The site on this DUF4254 domain-containing protein from Nocardia posed a problem of mixed chemistry. A binder had to cover aliphatic and aromatic side chains on the target's helices while accommodating nearby charges and the exposed backbone of a loop.

Target sequence: MTRFDLRPILPSPKTVLEAIATPQTVIPHRRPELITGLQELHGLHLAYRKAATDLATEGMSEPVLRAASTAVSRLAAAVEDTIFEIDDTIARRLASHVGTSIKAPLHTESVGAILSRLAVLWIEVDAHRDGTEHLPEAIELFELLGAYGALRDAVTSGERQLPTARRPRH

Starting 77-residue minibinder: MSKEEKRRIIRQIMRALRRQKEYLKRRGGSDAELAEATVDFFLNRYKKVIEEMEEDDKEFLEEFKKVIKSLKESLED

Computed backbone of the complex, before any changes:
């Protein structure tokens, strides 16, 4: 019975894509915390993009630039916090289902960081309705989704370990 | 957009699909859903370029269709 399928500790690549493509839609899932965290990452990155655009815009008044600079700093910290919460949730789920650690190669990038990068790529691709200009980003998005799926399989099979959740400094 | 630019776009999409087929050879059914979503995304997003290629270079477009078919057949496992 050690091989009885536990409910996915990690959301599937398709669920991840659905979550970033429809960030305000409630997606049914047994353990929605990672999906909710990913949708929060999407909202934080969208807000970050808007604040960064204000900073880059000529003719903005000093109070507007100051507010945008503060927002960029606050949103970057919030992204780091959300990545940590995602990674901490995953670590807790893996600890409760794997028991004794097997010495497997450590993957260098955390799932929270991968999900954050997926959200950024989607925002870039979705921001330009002409479609044809962001082909490299669209290709990277689907390549990273595939790589995430491979990592998901390796982690759940015990072939790889994820890095330790690292609490950001403020 | 020139014919050569359209070919370049479709060629890059074909490379991405072939790369995803390689990932699928080592993975199970959850990747079939991602592969279908990938095909749907690129076909819908670049629909105009693909439709124009039918007139511009039918033989090249047939190559593209074979790549899609090959990826979908890989999903049978």
């Amino acid at each position: 019975m050690t091989r009885f399928d536990l409910r996915p500790i990690l959301p599937s690549p398709k669920t991840v894509l659905e979550a970033i493509a429809t960030p305000q839609t409630v997606i049914p899932h047994r353990r929605p915390e990672l999906i909710t965290g990913l949708q929060e990452l999407h909202g934080l990155h969208l807000a970050y993009r808007k604040a960064a655009t204000d900073l880059a815009t000529e003719g903005m008044s000093e109070p507007v630039l100051r507010a945008a600079s503060t927002a960029v700093s606050r949103l970057a910290a919030a992204v780091e916090d959300t990545i940590f919460e995602i990674d901490d949730t995953i670590a807790r789920r893996l600890a409760s289902h794997v028991g004794t650690s097997i010495k497997a190669p450590l993957h260098t990038e955390s799932v929270g960081a991968i999900l954050s990068r997926l959200a950024v790529l989607w925002i870039e691709v979705d921001a330009h309705r002409d479609g044809t200009e962001h082909l490299p980003e669209a290709i990277e998005l689907f390549e990273l989704l595939g790589a995430y799926g491979a990592l998901r399989d390796a982690v759940t099979s015990g072939e790889r370990q994820l890095p330790t959740a690292r609490r950001p400094r403020h | 957009m020139s014919k050569e630019e359209k070919r370049r776009i479709i060629r890059q999409i074909m490379r991405a699909l072939r790369r995803q087929k390689e990932y699928l050879k080592r993975r199970g059914g959850s990747d079939a859903e991602l592969a279908e979503a990938t095909v749907d995304f690129f076909l819908n997003r670049y629909k105009k370029v693909i439709e124009e290629m039918e007139e511009d270079d039918k033989e090249f477009l047939e190559e593209f269709k074979k790549v899609i078919k090959s990826l979908k057949e890989s999903l049978e496992d």

All structures and effects below were computed, and none was confirmed by experiment. The first binder helix lay along target L135, I139 and E143 and reached D153. The second ran from target P13 and K14 across F142 to the loop around G131. Each mutant was compared with the parent, meaning the best design up to that point. Replacements were always in the binder, and residues numbered above 100 belong to the target.

The mutant carrying I9M, S30Q and Y46L was predicted to bind far worse. In the parent, I9 and Y46 both rested on target L135, and Y46 also lay against G131 and T132 and hydrogen-bonded to the G131 backbone. S30 had no regular partner. Leucine cannot form that bond, but the mutant had no reliable placement in which to check this explanation.

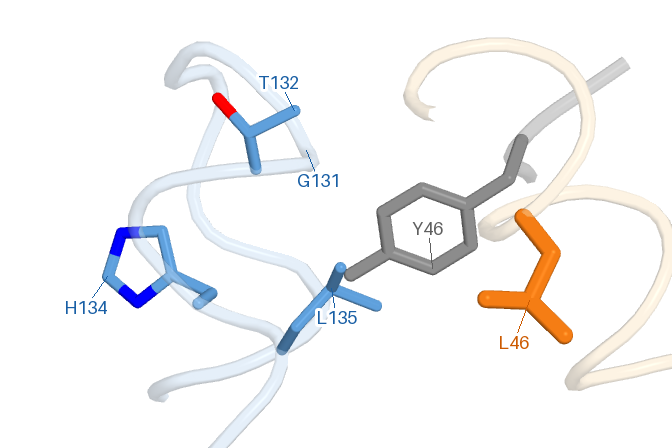
Y46L near target G131, T132 and L135, with the old side chain in gray, the new one in orange and target residues in blue. In every panel, a dashed line is a polar contact in that particular model; the discussion ignores those that don't recur across predictions.

With Y23F and L34E, predicted affinity was much lower. Y23 had only grazed target G146 and A147, whereas L34 sat against target P13 and L145. No dependable complex emerged. A carboxylate on that nonpolar patch was a plausible cause, although the lost tyrosine hydroxyl could not be excluded.

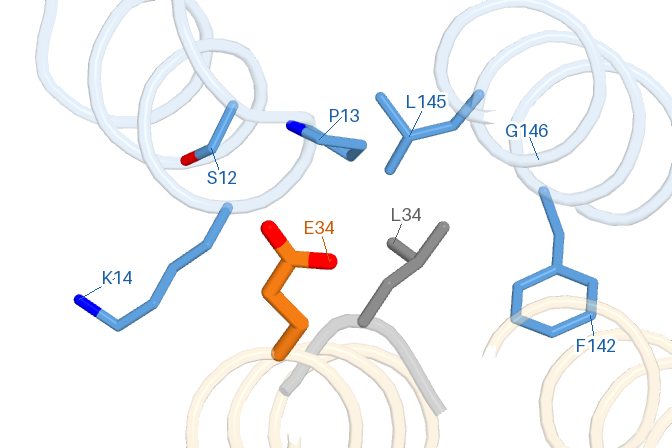
L34E beside target P13, F142 and L145.

Q12N, R19H and A37S together had a strongly negative predicted effect. Q12 had contacted target L135, R19 had formed a salt bridge with E143, and A37 had touched target K14. The binding mode became uncertain. Histidine, shorter than arginine and mostly neutral, would be a poor substitute in the salt bridge.

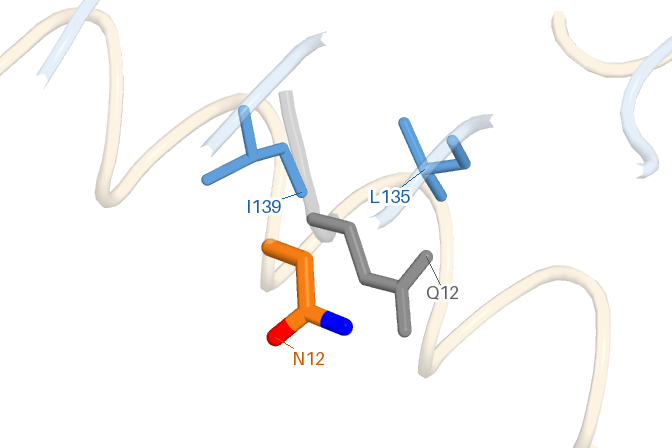
Q12N with target L135 and I139.

The R19L and L34D mutant was far less likely to bind, by the model, and could not be positioned with confidence. It removed a positive charge facing target E143 and introduced a negative one where leucine had covered target P13 and L145. Either change could have been costly.

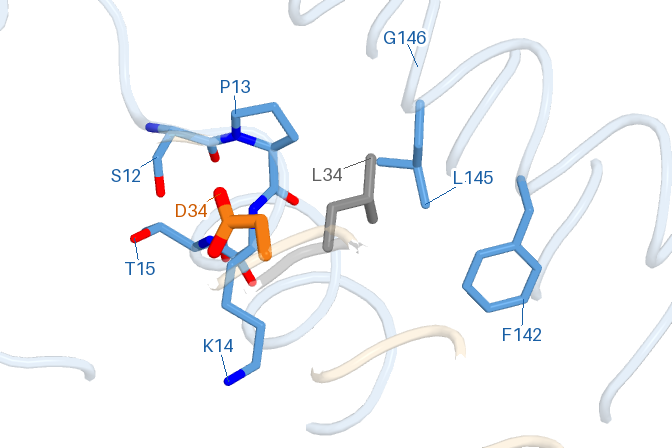
L34D near target P13, F142 and L145, with the mutant superimposed on the parent's pose.

The modelled interface deteriorated sharply with R27V, E33I and Y46L. R27 had lain over target G149 and A150 and paired with D153, while E33 had rested against target K14. The new aliphatic side chains could offer neither charge nor the tyrosine's hydrogen bond to the loop, but without a credible complex the loss could not be apportioned.

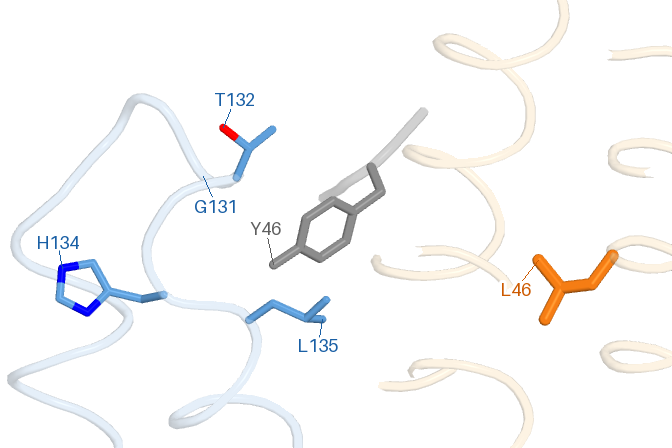
Y46L near target G131, T132 and L135, with the mutant overlaid on the parent's pose.

Q12Y with F42V gave much lower predicted affinity and no settled binding mode. F42 had covered target A138, I139 and F142, a hydrophobic surface that valine was probably too short to span. The bulkier ring introduced at position 12, beside target L135, may also have contributed.

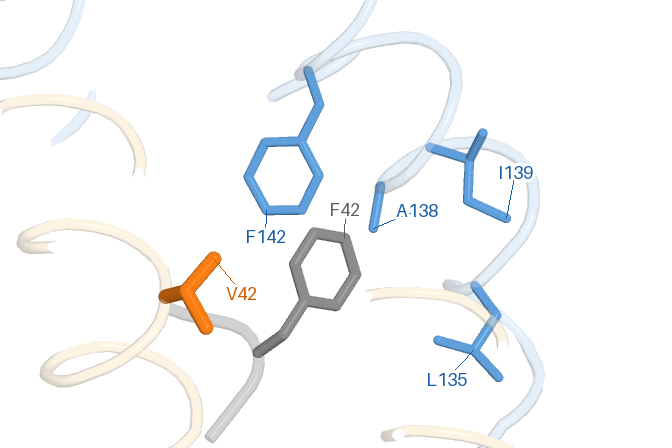
F42V facing target L135, A138, I139 and F142.

The combination of S30L, L34W and R45I was predicted to bind worse. R45 had hydrogen-bonded to the backbone of target V125 and H128. I45 instead contacted W122, V125 and R129, and its own backbone bonded to that of D130. W34 met G146 in place of target P13 and L145, while L30 found no lasting partner. The binder shifted, bringing its A16, L17 and Q20 onto F142 but losing the packing of R19 on E143 and Y46 on T132. The new contacts apparently did not compensate.

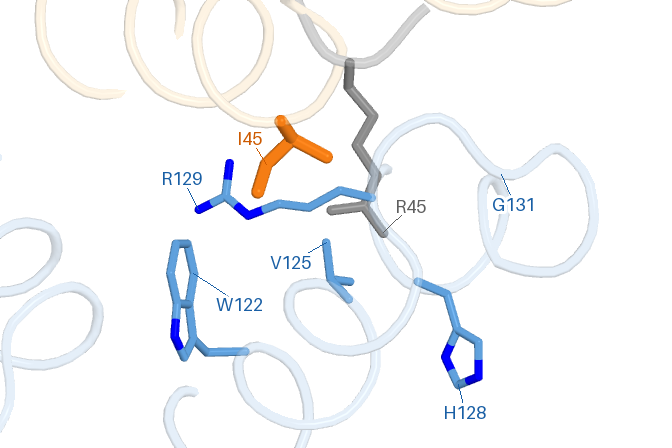
R45I among target W122, V125, H128 and R129.

For Q12M, Q20V and R27Q, the predicted effect was large and negative. M12 kept the contact with target L135, and V20 leaned on F142, which glutamine had only brushed. Q27, however, lost the D153 salt bridge and scarcely reached A150, and binder A37 left target K14. Giving up the ion pair without gaining packing there may have contributed.

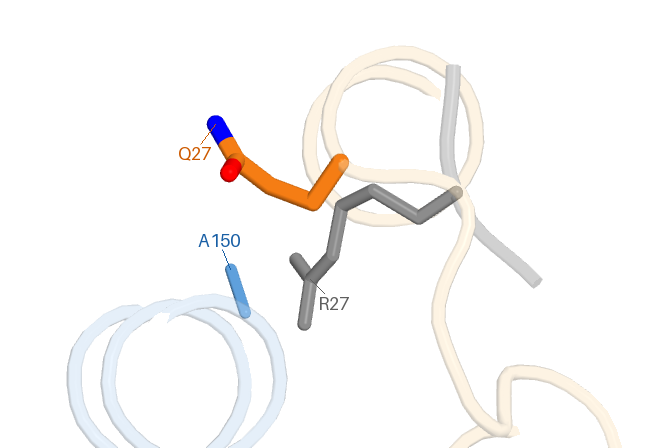
R27Q beside target A150, with the parent superimposed on the mutant's pose.

With I9V and Y23R, the modelled interface improved. V9 retained target L135 and added T132. Where tyrosine had made only glancing contact, R23 formed a salt bridge with E143, lay against G146 and hydrogen-bonded to the backbone of both. Elsewhere, binder L34 gained F142 and D31 was no longer close to the like-charged D153, although A37 lost target K14. Arginine's reach and charge offered the likeliest explanation, but its effect was not isolated. This mutant became the parent.

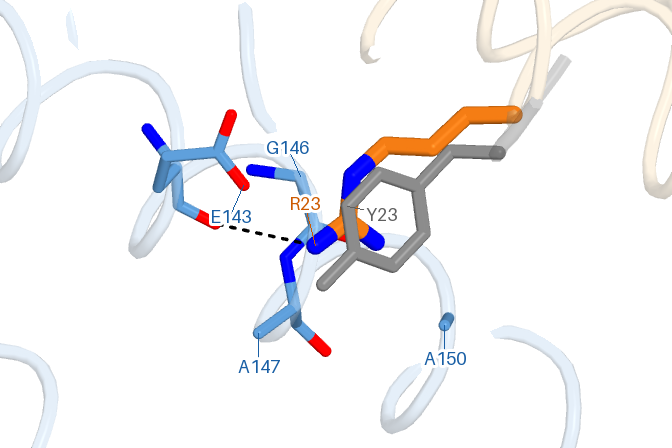
Y23R with target E143, G146 and A147.

R19Y, L34Y and R45E made binding much less likely, by the model, and left the binder's position unresolved. The replacements removed the R19 salt bridge to target E143 and put a large polar ring where leucine had fitted against F142 and L145. Glutamate also could not donate the hydrogen bonds that R45 had made to the backbone of V125, H128 and R129.

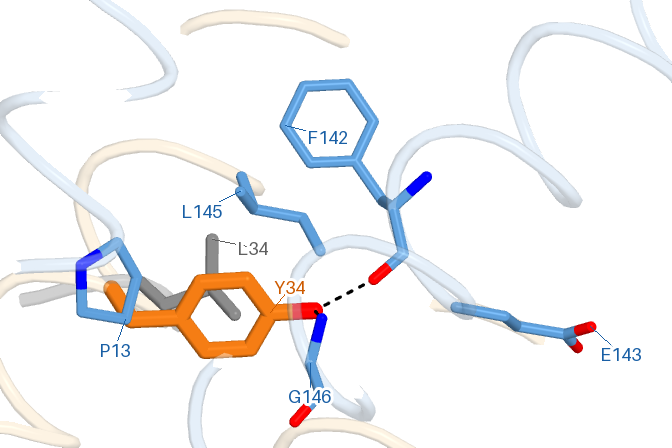
L34Y near target P13, F142 and L145.

Predicted affinity fell steeply with T38W and F42Y. W38 stayed on target F142, as threonine had, but Y42 lost F142 and only skimmed L135, A138 and I139. Binder I13 gained L135, while R19 lost its packing on E143 and R23 its bond to the G146 backbone. The added bulk may have kept the helices from seating closely.

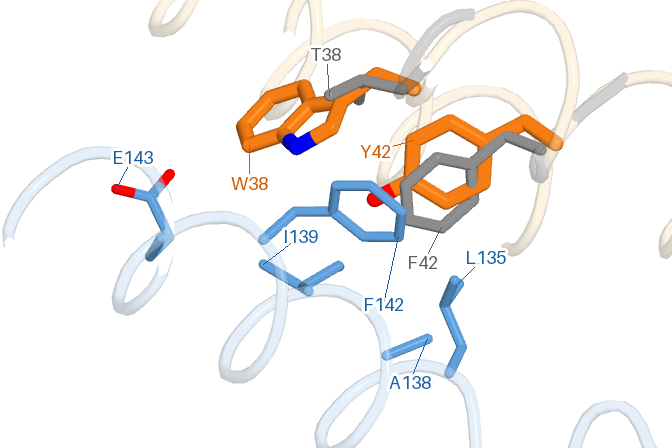
F42Y and T38W opposite target A138, I139 and F142.

The F41L, R45N and Y46D mutant was predicted to bind far worse, with no trustworthy arrangement of the chains. F41 had covered target V125, A138 and F142, R45 had bonded to backbone around H128, and Y46 had covered T132 and L135. Shortening all three probably stripped away much of the second helix's binding surface.

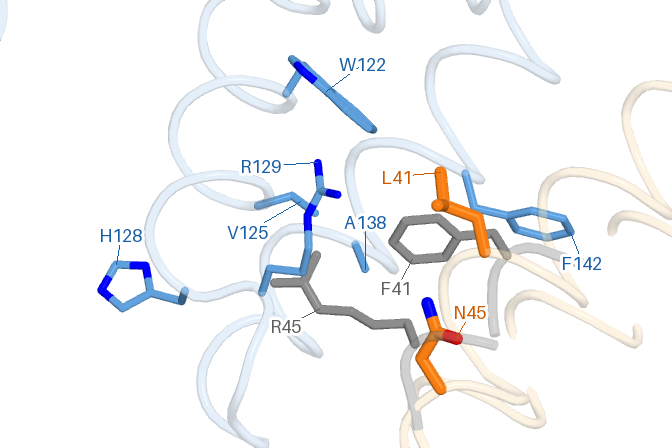
F41L and R45N near target V125, R129, A138 and F142.

K21Q, R27L and D31M raised predicted affinity. L27 exchanged the salt bridge with target D153 for packing on A150, and M31 settled over G146 and G149, where aspartate had made no persistent contact. Position 21 remained without a partner. Binder A37 regained target K14, whereas R23 lost its G146 backbone bond and F42 its L135 contact. Glycine and alanine leave a helix surface open, which plausibly suited the larger nonpolar side chains. All three replacements were carried into the new parent.

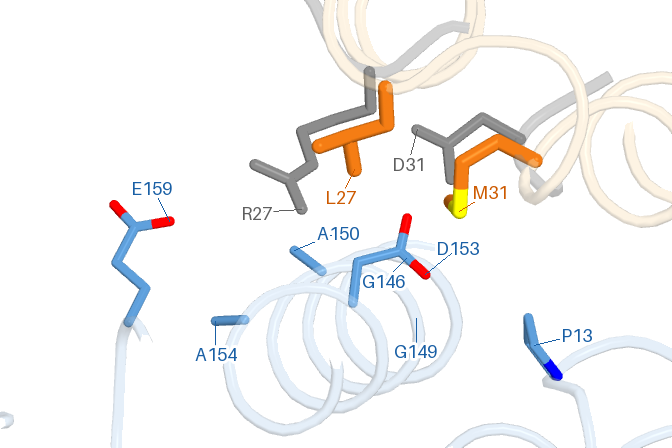
R27L and D31M over target G146, G149, A150 and D153.

The predicted effect of F42L and Y46N was negative. L42 made only marginal contact with target L135 and A138, where phenylalanine had covered A138, I139 and F142. N46 hydrogen-bonded to T132 but gave up the ring's packing on T132 and L135. Binder F41 lost A138, although I13 gained L135 and R23 recovered its G146 bond. The added hydrogen bonds seemed insufficient to offset the lost aromatic surface.

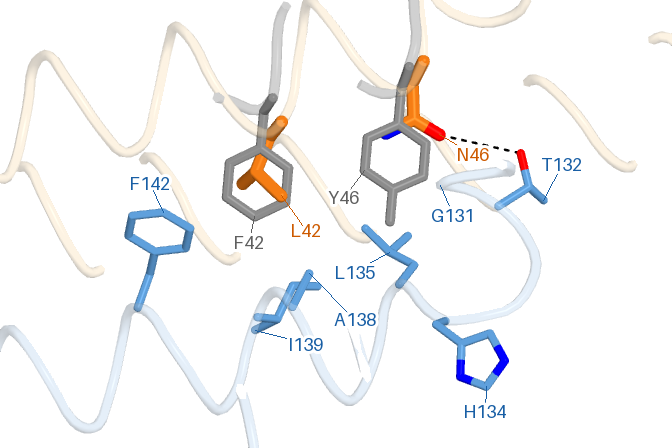
Y46N and F42L near target T132, L135, A138 and I139.

E33D with R45K left predicted affinity essentially unchanged, and the parent was retained. D33 rested against target K14 as glutamate had. K45 kept the packing and backbone hydrogen bond at V125, losing contact with R129 but adding a bond to the H128 backbone. Preserving each charge appeared to preserve each role.

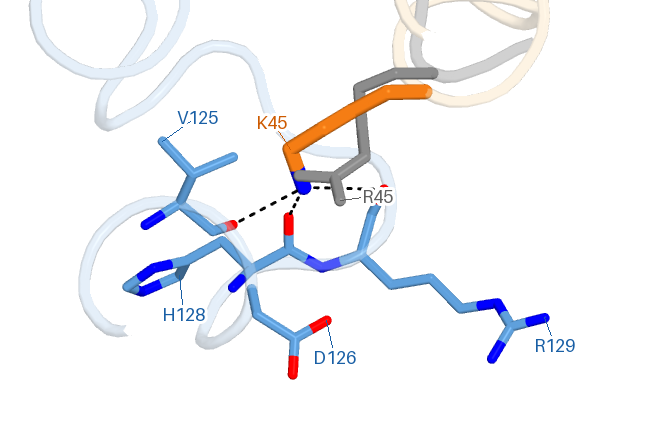
R45K beside target V125, H128 and R129.

With R23K and V49S, the modelled interface deteriorated markedly. K23 hardly reached target E143, losing both the salt bridge and the packing on G146, while S49 lost valine's faint contact with T132. Binder F42 gained L135, and A37 lost target K14. Positive charge alone was apparently insufficient at position 23, perhaps because arginine's longer, planar end group was needed, although V49S may have shared the cost.

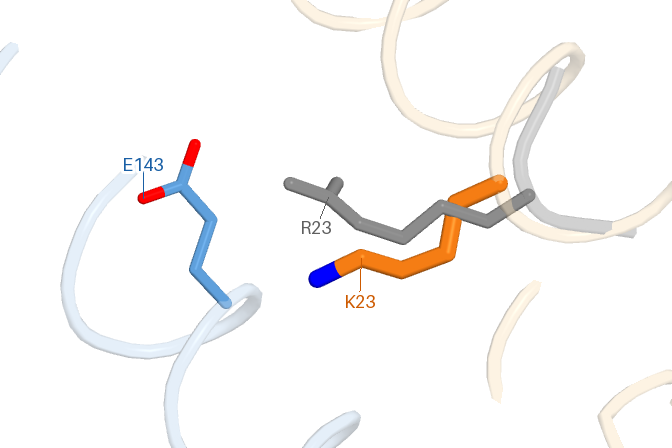
R23K near target E143, with the parent overlaid on the mutant's pose.

E33A, F41I and Y46R made the binder far less likely to bind, by the model, and no well-defined complex resulted. F41 had spanned target W122, V125, A138 and F142, a broad surface that a branched isoleucine would struggle to cover. The mutant also shortened the side chain against target K14 and replaced the ring over T132 and L135 with a charged group.

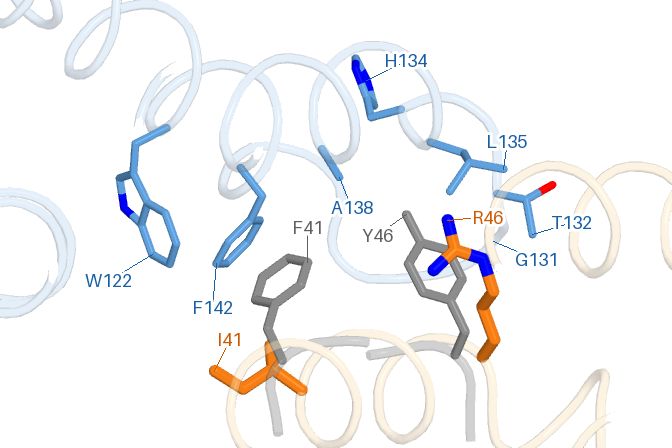
F41I and Y46R near target W122, T132, L135 and F142, with the mutant superimposed on the parent's pose.

Q20H with F41L was predicted to bind much worse, and its placement was unreliable. Q20 had hydrogen-bonded to the backbone of target F142, a geometry that histidine might not reproduce. Leucine again removed the ring between W122 and F142, consistent with an aromatic preference at position 41, though no mutant tested that alone.

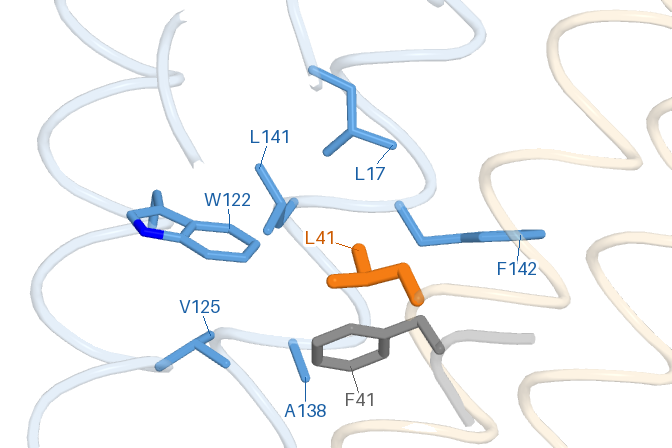
F41L among target W122, V125, A138 and F142.

The best design overall carried I9V, K21Q, Y23R, R27L and D31M. It was predicted to bind far better than the starting design, and its interface was modelled with confidence.

Final sequence: MSKEEKRRVIRQIMRALRRQQERLKRLGGSMAELAEATVDFFLNRYKKVIEEMEEDDKEFLEEFKKVIKSLKESLED

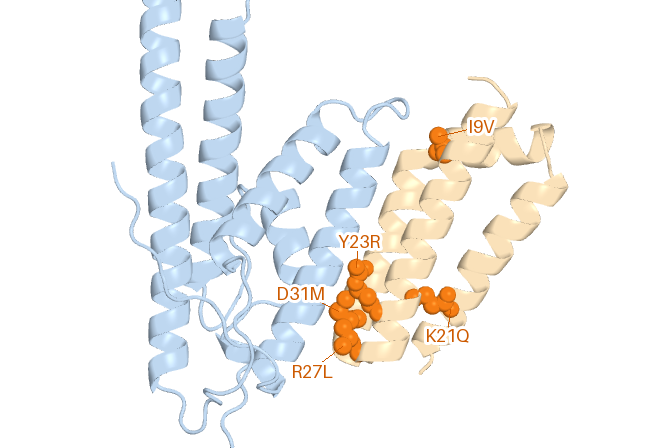
The final complex, with the target in pale blue, the binder in pale orange and side chains that differ from the start as orange spheres.

Because replacements always came in groups, preferences at single positions remained inferences. The predictions favored a hydrophobic core of binder F41 and F42 over target W122, V125, A138, I139 and F142, flanked by L34 on target P13, F142 and L145 and by Y46 on T132 and L135. Around it, they favored arginines at binder positions 19 and 23 facing E143, nonpolar side chains at 27 and 31 over G146, G149 and A150, and arginine or lysine at 45 to hydrogen-bond with the backbone near V125. Either acid was tolerated at 33. They disfavored smaller side chains at 41 and 42, tyrosine at 42 together with tryptophan at 38, acidic or aromatic residues at 34, loss of the ring at 46, loss of the positive charge at 19 or 45, and lysine at 23.